Swapping side chains on a nanobody against Aot

The starting design is a 119-residue nanobody modelled against Aot, an arginine/ornithine transport operon protein from Pseudomonas amygdali, or possibly one domain of it. Nothing here has been tested at the bench: structures and binding effects are all computed.

Target sequence: MAAVEPVTTPVGGLLVFCAMPGEHVEAGQLIAEVIDPISDTVACIHALNAGLLYARSLRRMATAGMVIAHIAGTQAYRSGYLLSP

Starting nanobody: QVQLAETGGGLVQPGGARTLSCAASESINRFYSLGWYRQAPGKPRELVAEIRANGKIKYGDSLKGRFTISRDNAANTVNLQMNNLAPEDTALYYCNANRMYYYDRTDYWGQGTQVTVSS

Modelled complex:
Amino acid sequence: MAAVEPVTTPVGGLLVFCAMPGEHVEAGQLIAEVIDPISDTVACIHALNAGLLYARSLRRMATAGMVIAHIAGTQAYRSGYLLSP
Amino acid sequence: QVQLAETGGGLVQPGGARTLSCAASESINRFYSLGWYRQAPGKPRELVAEIRANGKIKYGDSLKGRFTISRDNAANTVNLQMNNLAPEDTALYYCNANRMYYYDRTDYWGQGTQVTVSS
Repeated sequence: MAAVEPVTTPVGGLLVFCAMPGEHVEAGQLIAEVIDPISDTVACIHALNAGLLYARSLRRMATAGMVIAHIAGTQAYRSGYLLSP
Repeated sequence: QVQLAETGGGLVQPGGARTLSCAASESINRFYSLGWYRQAPGKPRELVAEIRANGKIKYGDSLKGRFTISRDNAANTVNLQMNNLAPEDTALYYCNANRMYYYDRTDYWGQGTQVTVSS
């Protein structure tokens, strides 16, 4: 099973995606903007890992801590117990 | 540190066309926006064109229609097609990239490429 990265936003606001489901994204790629509708301040949310963006929120608004997208990697993350010599 | 390298400047006749290209040292998919600015001697730097990661494009006031900005993710470049050039378009053209991580904004600038339209 490929590892899944939950893309989260630390802040709430209007959610505007820069990447689409089915797209292969790069590590560090800009995934979404979260816009404070009062101040118009923009927070940018990036992928940590490369992979397939296979799901994203259908909501127009995000809340703080919300998972807004999922990225399926091509390799599983290593567990500390798996290869401890 | 992000490096931006402009090419395509030079001397052009009035009515002519030019394509400016900006190559980035990092994936352009990481930037909030990419754009072109210009500065003529004795004038403030002004926006020519900006392309946002979300696809929105903005042009300077009187420049829309003659100039077209585009990005090429495969070549990792942002390009400015300039048509029907006039002496008023003579300026140093700068590539700009904006990286925004959460709220932290960093602008990167190229050294600029000169476009000179002979009158």

Residues are numbered sequentially along each chain, not by an antibody scheme. The nanobody's CDR1 meets the target loop from Glu26 to Leu30, CDR2 faces the target's Val16, Cys18 and Glu33, and CDR3 lies along the target strand from Thr41 to His46. Every swap is made in the nanobody and judged against the current lead, the best design so far.

1. What is the predicted verdict on Tyr102Glu: tighter, looser or the same? Result: Much looser. In CDR3, Tyr102 rests against the target's Pro10 and Ile45 and makes a backbone-to-backbone hydrogen bond with its Cys44. With glutamate, the model cannot place the nanobody reliably. A negative charge is probably a poor substitute for a ring beside these nonpolar residues.

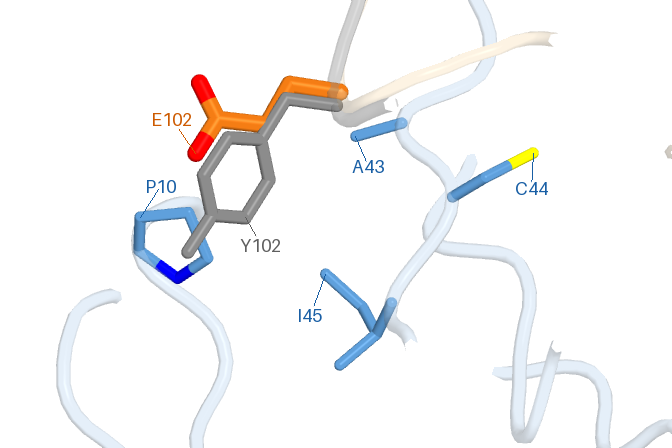
Tyr102Glu, with the old side chain in gray, the new one in orange, and target residues Pro10, Ala43, Cys44 and Ile45 in blue. The close-ups each come from a single predicted structure, whose polar contacts are dashed; the text goes by what most predictions agree on, which may be fewer bonds.

2. With Asn54Lys, is predicted binding tightened or loosened? Result: Seemingly neither. Asn54, in CDR2, touches the target's Val16 and hydrogen-bonds to its Glu33. Lysine forms a salt bridge with Glu33 but gives up Val16, and the gain and loss may cancel.

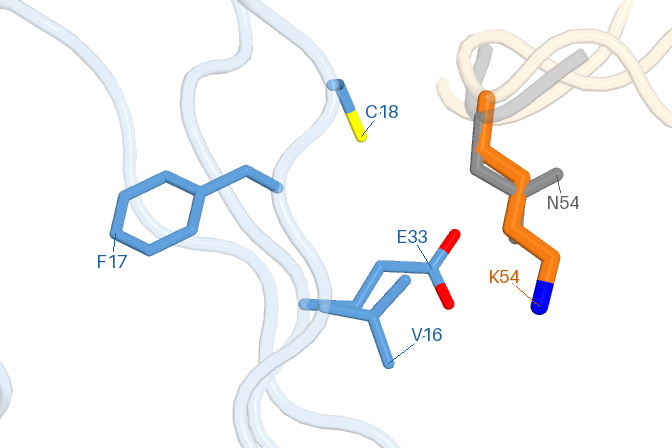
Asn54Lys beside target residues Val16, Phe17, Cys18 and Glu33.

3. How is Ser27Leu expected to fare against the current lead? Result: It fares worse. The hydroxyl of CDR1's Ser27 can donate a hydrogen bond, and the residue makes one to the target's Glu26. Leucine's side chain has nothing similar to offer an acid, which may be why no dependable binding arrangement emerges.

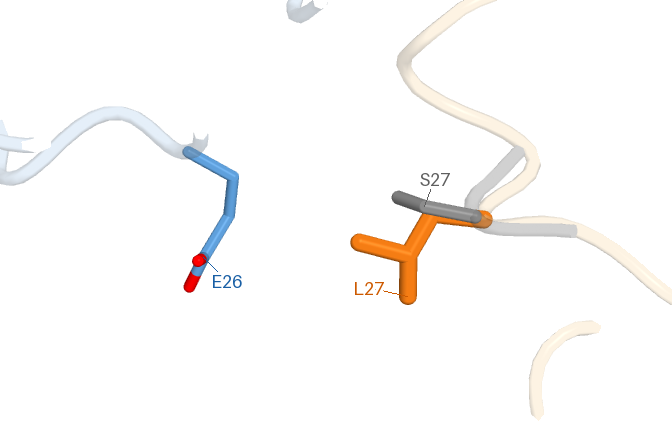
Ser27Leu beside the target's Glu26.

4. Does Ala53Ile make modelled binding tighter, looser or no different? Result: Far looser. Ala53 tucks against the target's Cys18 from CDR2. Isoleucine is also nonpolar but much bulkier, and the position of the nanobody becomes uncertain. Crowding is a plausible cause.

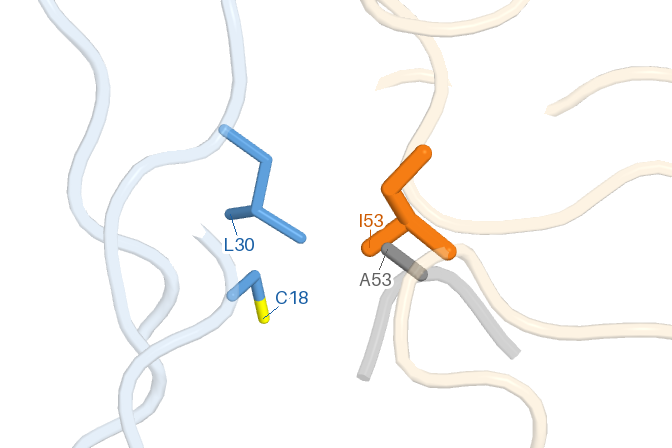
Ala53Ile near target residues Cys18 and Leu30.

5. Is binding predicted to tighten or loosen with Tyr103Asp? Result: Loosened a great deal, by the look of it. CDR3's Tyr103 spreads across the target's Val11, Thr41, Val42 and Ala43. The aspartate variant has no convincing docked structure, probably because a short, charged side chain cannot cover this mostly nonpolar patch.

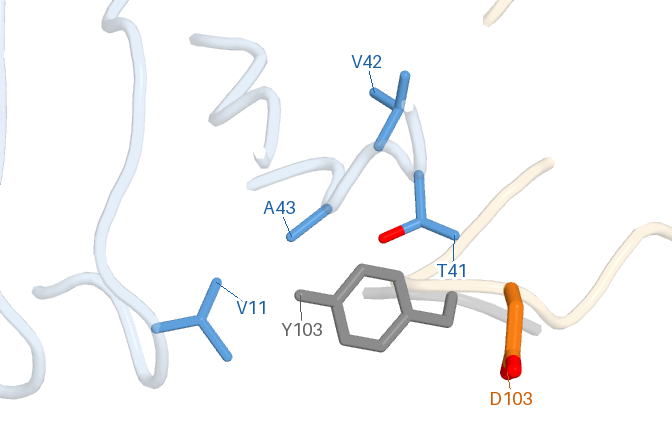
Tyr103Asp with target residues Val11, Thr41, Val42 and Ala43.

6. How does Ala53Val compare with the current lead in the model? Result: It fares much worse. Valine is smaller than isoleucine, yet putting it where alanine meets the target's Cys18 again leaves the complex poorly defined. Both side chains branch right next to the backbone, so the site may have no room for that shape.

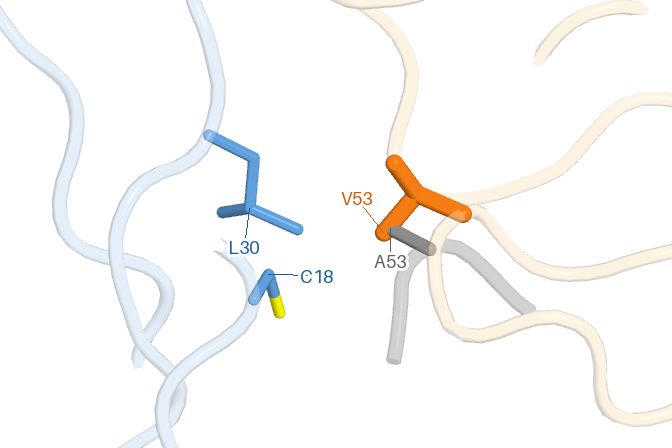
Ala53Val near target residues Cys18 and Leu30.

7. What is the computed verdict on Arg99Leu together with Tyr102His? Result: Tighter. In CDR3, Arg99 has no lasting hold on the target, and leucine only grazes its His46. His102 keeps the contact with target Pro10 and the backbone bond to Cys44, but lets go of Ile45, while the nanobody's Tyr101 stops packing against His46. These contacts do not explain the gain, and neither swap can be credited alone. Both carry forward into the new lead.

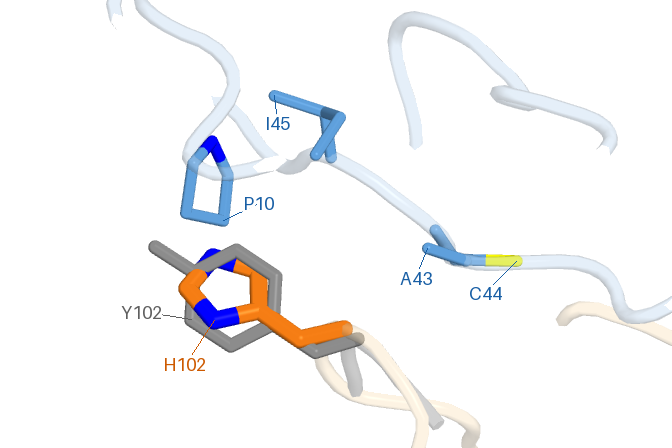
Tyr102His with target residues Pro10, Ala43, Cys44 and Ile45.

8. With Asn54Arg, is expected binding tightened or loosened? Result: Tightened, it appears. In the current lead, Asn54 only brushes the target's Cys18 and Glu33. Arginine lies against both, reaches Val16 as well, and forms a salt bridge with Glu33. Lysine, tried on the starting design, supplied the bridge without the packing, so the combination may be what counts. Arg54 joins the lead.

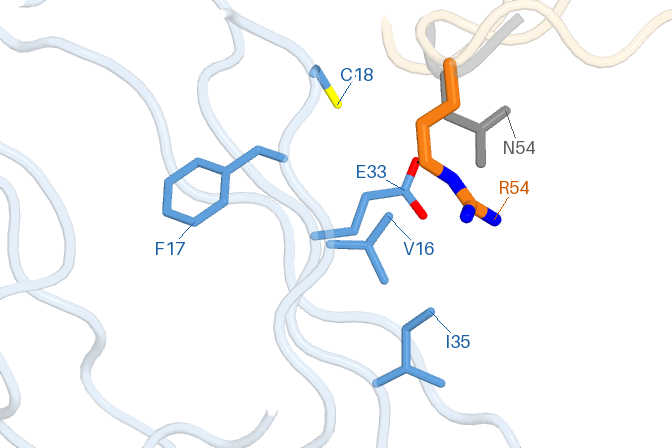
Asn54Arg among target residues Val16, Phe17, Cys18, Glu33 and Ile35.

9. How is Arg30Asn predicted to fare? Result: It fares far worse. Arg30, in CDR1, leans on the target's Gly28, and with asparagine the model finds no placement it can trust. A glycine leaves the target backbone exposed, and the short amide may be too small to lie across it.

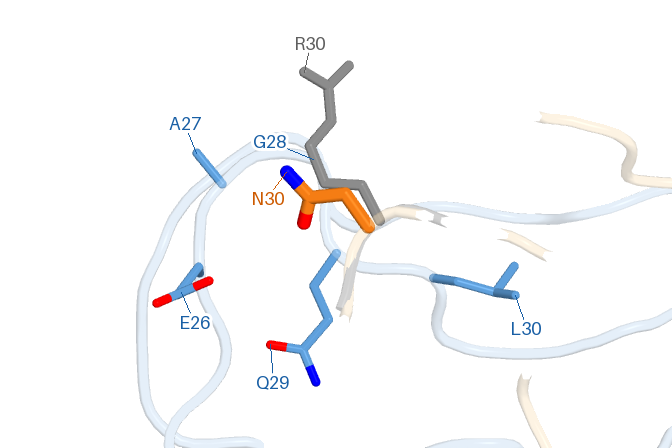
Arg30Asn, with the variant laid onto the earlier design's pose, beside the target's Glu26 to Leu30.

10. Is Arg54Ser with Tyr103Gly predicted to be tighter, looser or the same? Result: Much looser. Ser54 loses the salt bridge and only skims the target's Val16, Cys18 and Glu33, while Gly103 abandons the patch around target Val11 and Val42. The nanobody's His102 also loses Pro10 and its backbone bond to Cys44, although Ala53 regains the target's Cys18. Stripping large side chains from separate loops likely costs too much, but the blame cannot be divided.

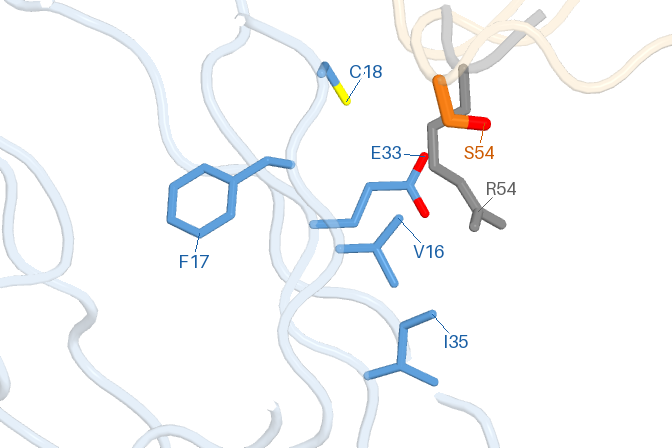
Arg54Ser among target residues Val16, Phe17, Cys18, Glu33 and Ile35.

11. Does Asn98Leu tighten or loosen computed binding? Result: Tightened, by the look of it. Neither asparagine nor leucine at this CDR3 position keeps in touch with the target, so contacts cannot account for the improvement. Leucine might help the loop hold its shape, though that is a guess. The lead now includes Leu98.

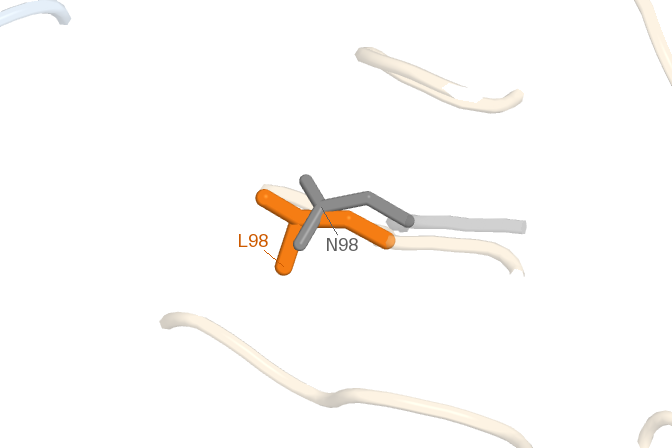
Asn98Leu, with no target residue close enough to be drawn.

12. How does the model rate Arg54Ile plus Met100Tyr against the current lead? Result: It fares much worse. Ile54 keeps the target's Val16 but loses Cys18 and Glu33, salt bridge included. In CDR3, Met100 fits against the target's Val42 and Cys44, whereas tyrosine meets only Cys44. Either loss could matter, since isoleucine cannot pair with an acid and a rigid ring may fit less well than flexible methionine.

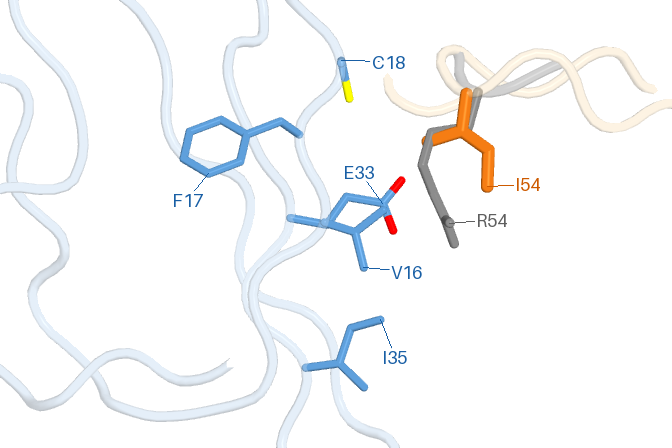
Arg54Ile among target residues Val16, Phe17, Cys18, Glu33 and Ile35.

13. What is the predicted verdict on Tyr32Phe? Result: About the same. Phenylalanine sits against the target's Glu33 and Cys44 just as this CDR1 tyrosine does, and the nanobody's Arg30 picks up a contact with target Gly28. The hydroxyl seems dispensable. With no clear gain, the lead keeps Tyr32.

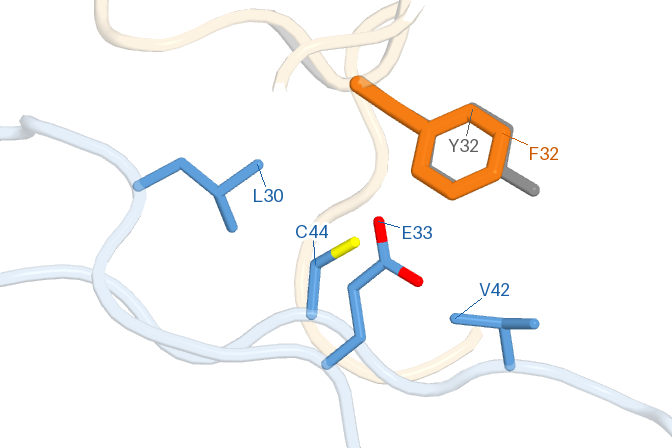
Tyr32Phe with target residues Leu30, Glu33, Val42 and Cys44.

14. With Tyr101Arg, is modelled binding tightened or loosened? Result: Sharply loosened, it seems. CDR3's Tyr101 makes only glancing contact with the target's Cys44 and His46, and arginine still grazes His46. So small a change does not explain so large a drop. The ring may support the loop, or a positive charge may be unwelcome here.

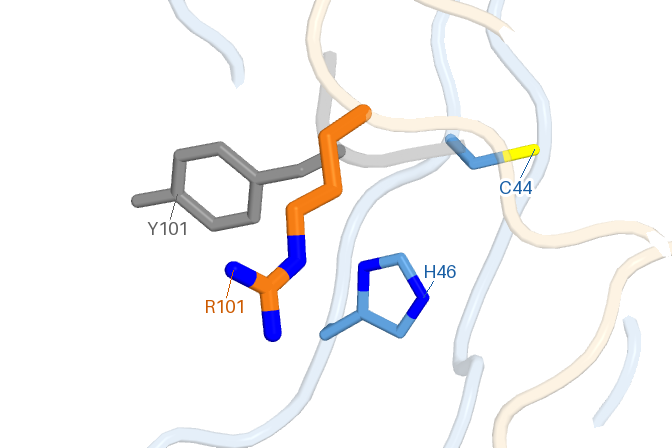
Tyr101Arg near target residues Cys44 and His46.

15. How is Tyr32Asn expected to compare with the current lead? Result: It fares far worse. Asparagine removes the ring that lies against the target's Glu33 and Cys44, and the model no longer settles on a way to bind. Since phenylalanine is tolerated, the broad aromatic surface is probably what this position contributes.

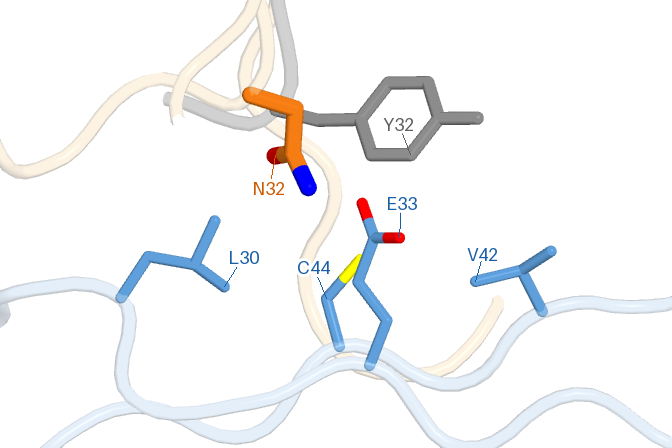
Tyr32Asn with target residues Leu30, Glu33, Val42 and Cys44.

16. Are Leu99Ala and Tyr103Phe together predicted to bind tighter, looser or the same? Result: Looser. Ala99 loses leucine's faint touch on the target's His46. Phe103 covers the target's Val11, Thr41, Val42 and Ala43 as tyrosine does, and the nanobody's Met100 gains a backbone hydrogen bond with His46. The contacts offer little explanation, and the cost could come from the smaller residue at 99, the missing hydroxyl at 103, or both.

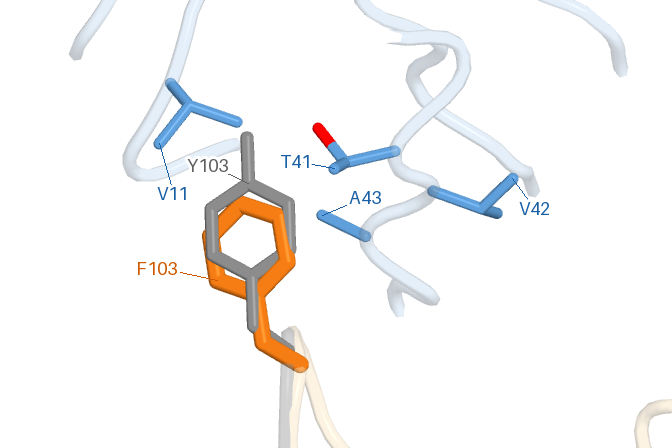
Tyr103Phe with target residues Val11, Thr41, Val42 and Ala43.

17. Does Met100Asp tighten or loosen predicted binding? Result: Greatly loosened, by the look of it. Aspartate keeps the target's Cys44 but loses Val42. Nearby, the nanobody's His102 drops its backbone bond to Cys44 and Tyr103 slips off target Val11. New contacts from its Arg30 to target Gly28 and Tyr101 to His46 do not compensate. A charge on this nonpolar spot appears to unsettle CDR3 along the strand.

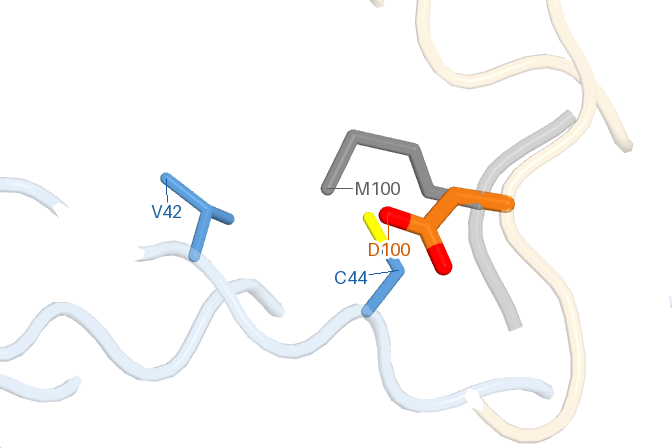
Met100Asp beside target residues Val42 and Cys44.

18. How does Arg30His fare in the model? Result: It fares about equally. In the current lead, Arg30 has a backbone hydrogen bond with the target's His46. Histidine instead rests on target Gly28 and hydrogen-bonds to the backbone of Ala27, while the nanobody's Met100 takes up a backbone bond with His46. A ring may supply surface that asparagine lacks, so arginine itself seems replaceable. The lead is unchanged.

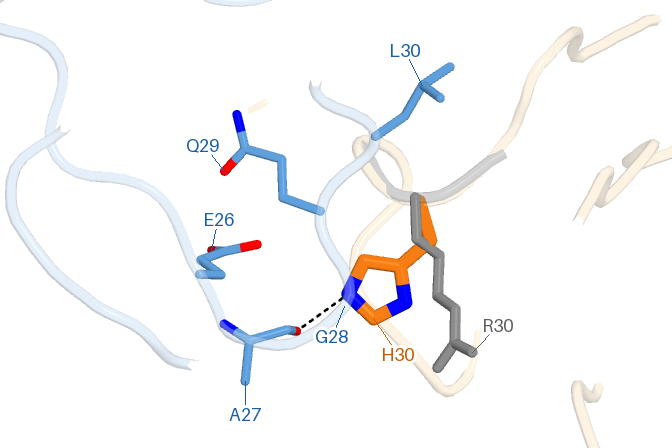
Arg30His beside the target's Glu26 to Leu30.

The best design overall comes from variant 11 and carries Asn54Arg, Asn98Leu, Arg99Leu and Tyr102His. It is predicted to bind far better than the starting nanobody, and the model is confident of its interface.

Final nanobody: QVQLAETGGGLVQPGGARTLSCAASESINRFYSLGWYRQAPGKPRELVAEIRARGKIKYGDSLKGRFTISRDNAANTVNLQMNNLAPEDTALYYCNALLMYHYDRTDYWGQGTQVTVSS

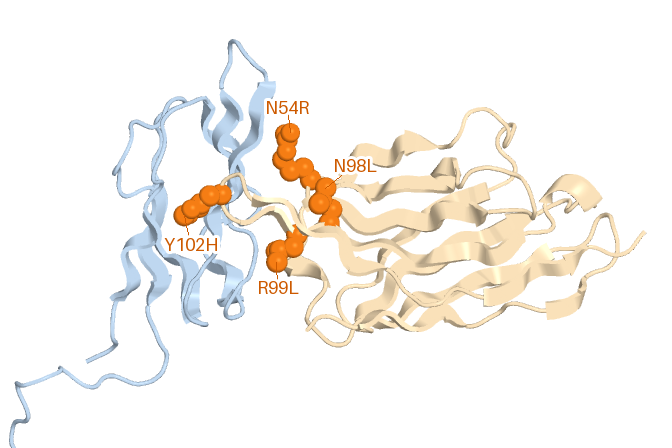
The whole final complex, with the target in pale blue, the nanobody in pale orange, and side chains that differ from the start as orange spheres.

So what does this target want? Along its Thr41 to His46 strand, the predictions favor close, uncharged packing from CDR3: flexible methionine at 100, a ring at 102 with its backbone bonded to target Cys44, and tyrosine at 103. Acids at any of these positions are strongly disfavored. Tyr101 and Leu98 are preferred over the alternatives tried despite little or no direct contact, while Leu99 and His102 show a gain only as a pair.

Around the target's Glu33, the predictions favor positive charge from CDR2, where Arg52 forms a salt bridge and Arg54 combines one with packing on target Val16 and Cys18. Between them, position 53 does best as a small alanine, with branched valine and isoleucine to be avoided.

In CDR1, they favor serine over leucine at 27, facing the target's Glu26, and the untested Asn29 holds on to the same target loop at Glu26, Gln29 and Leu30. Position 30 accepts arginine or histidine, and position 32 calls for an aromatic ring, with or without a hydroxyl. Asparagine at either is predicted to weaken binding severely.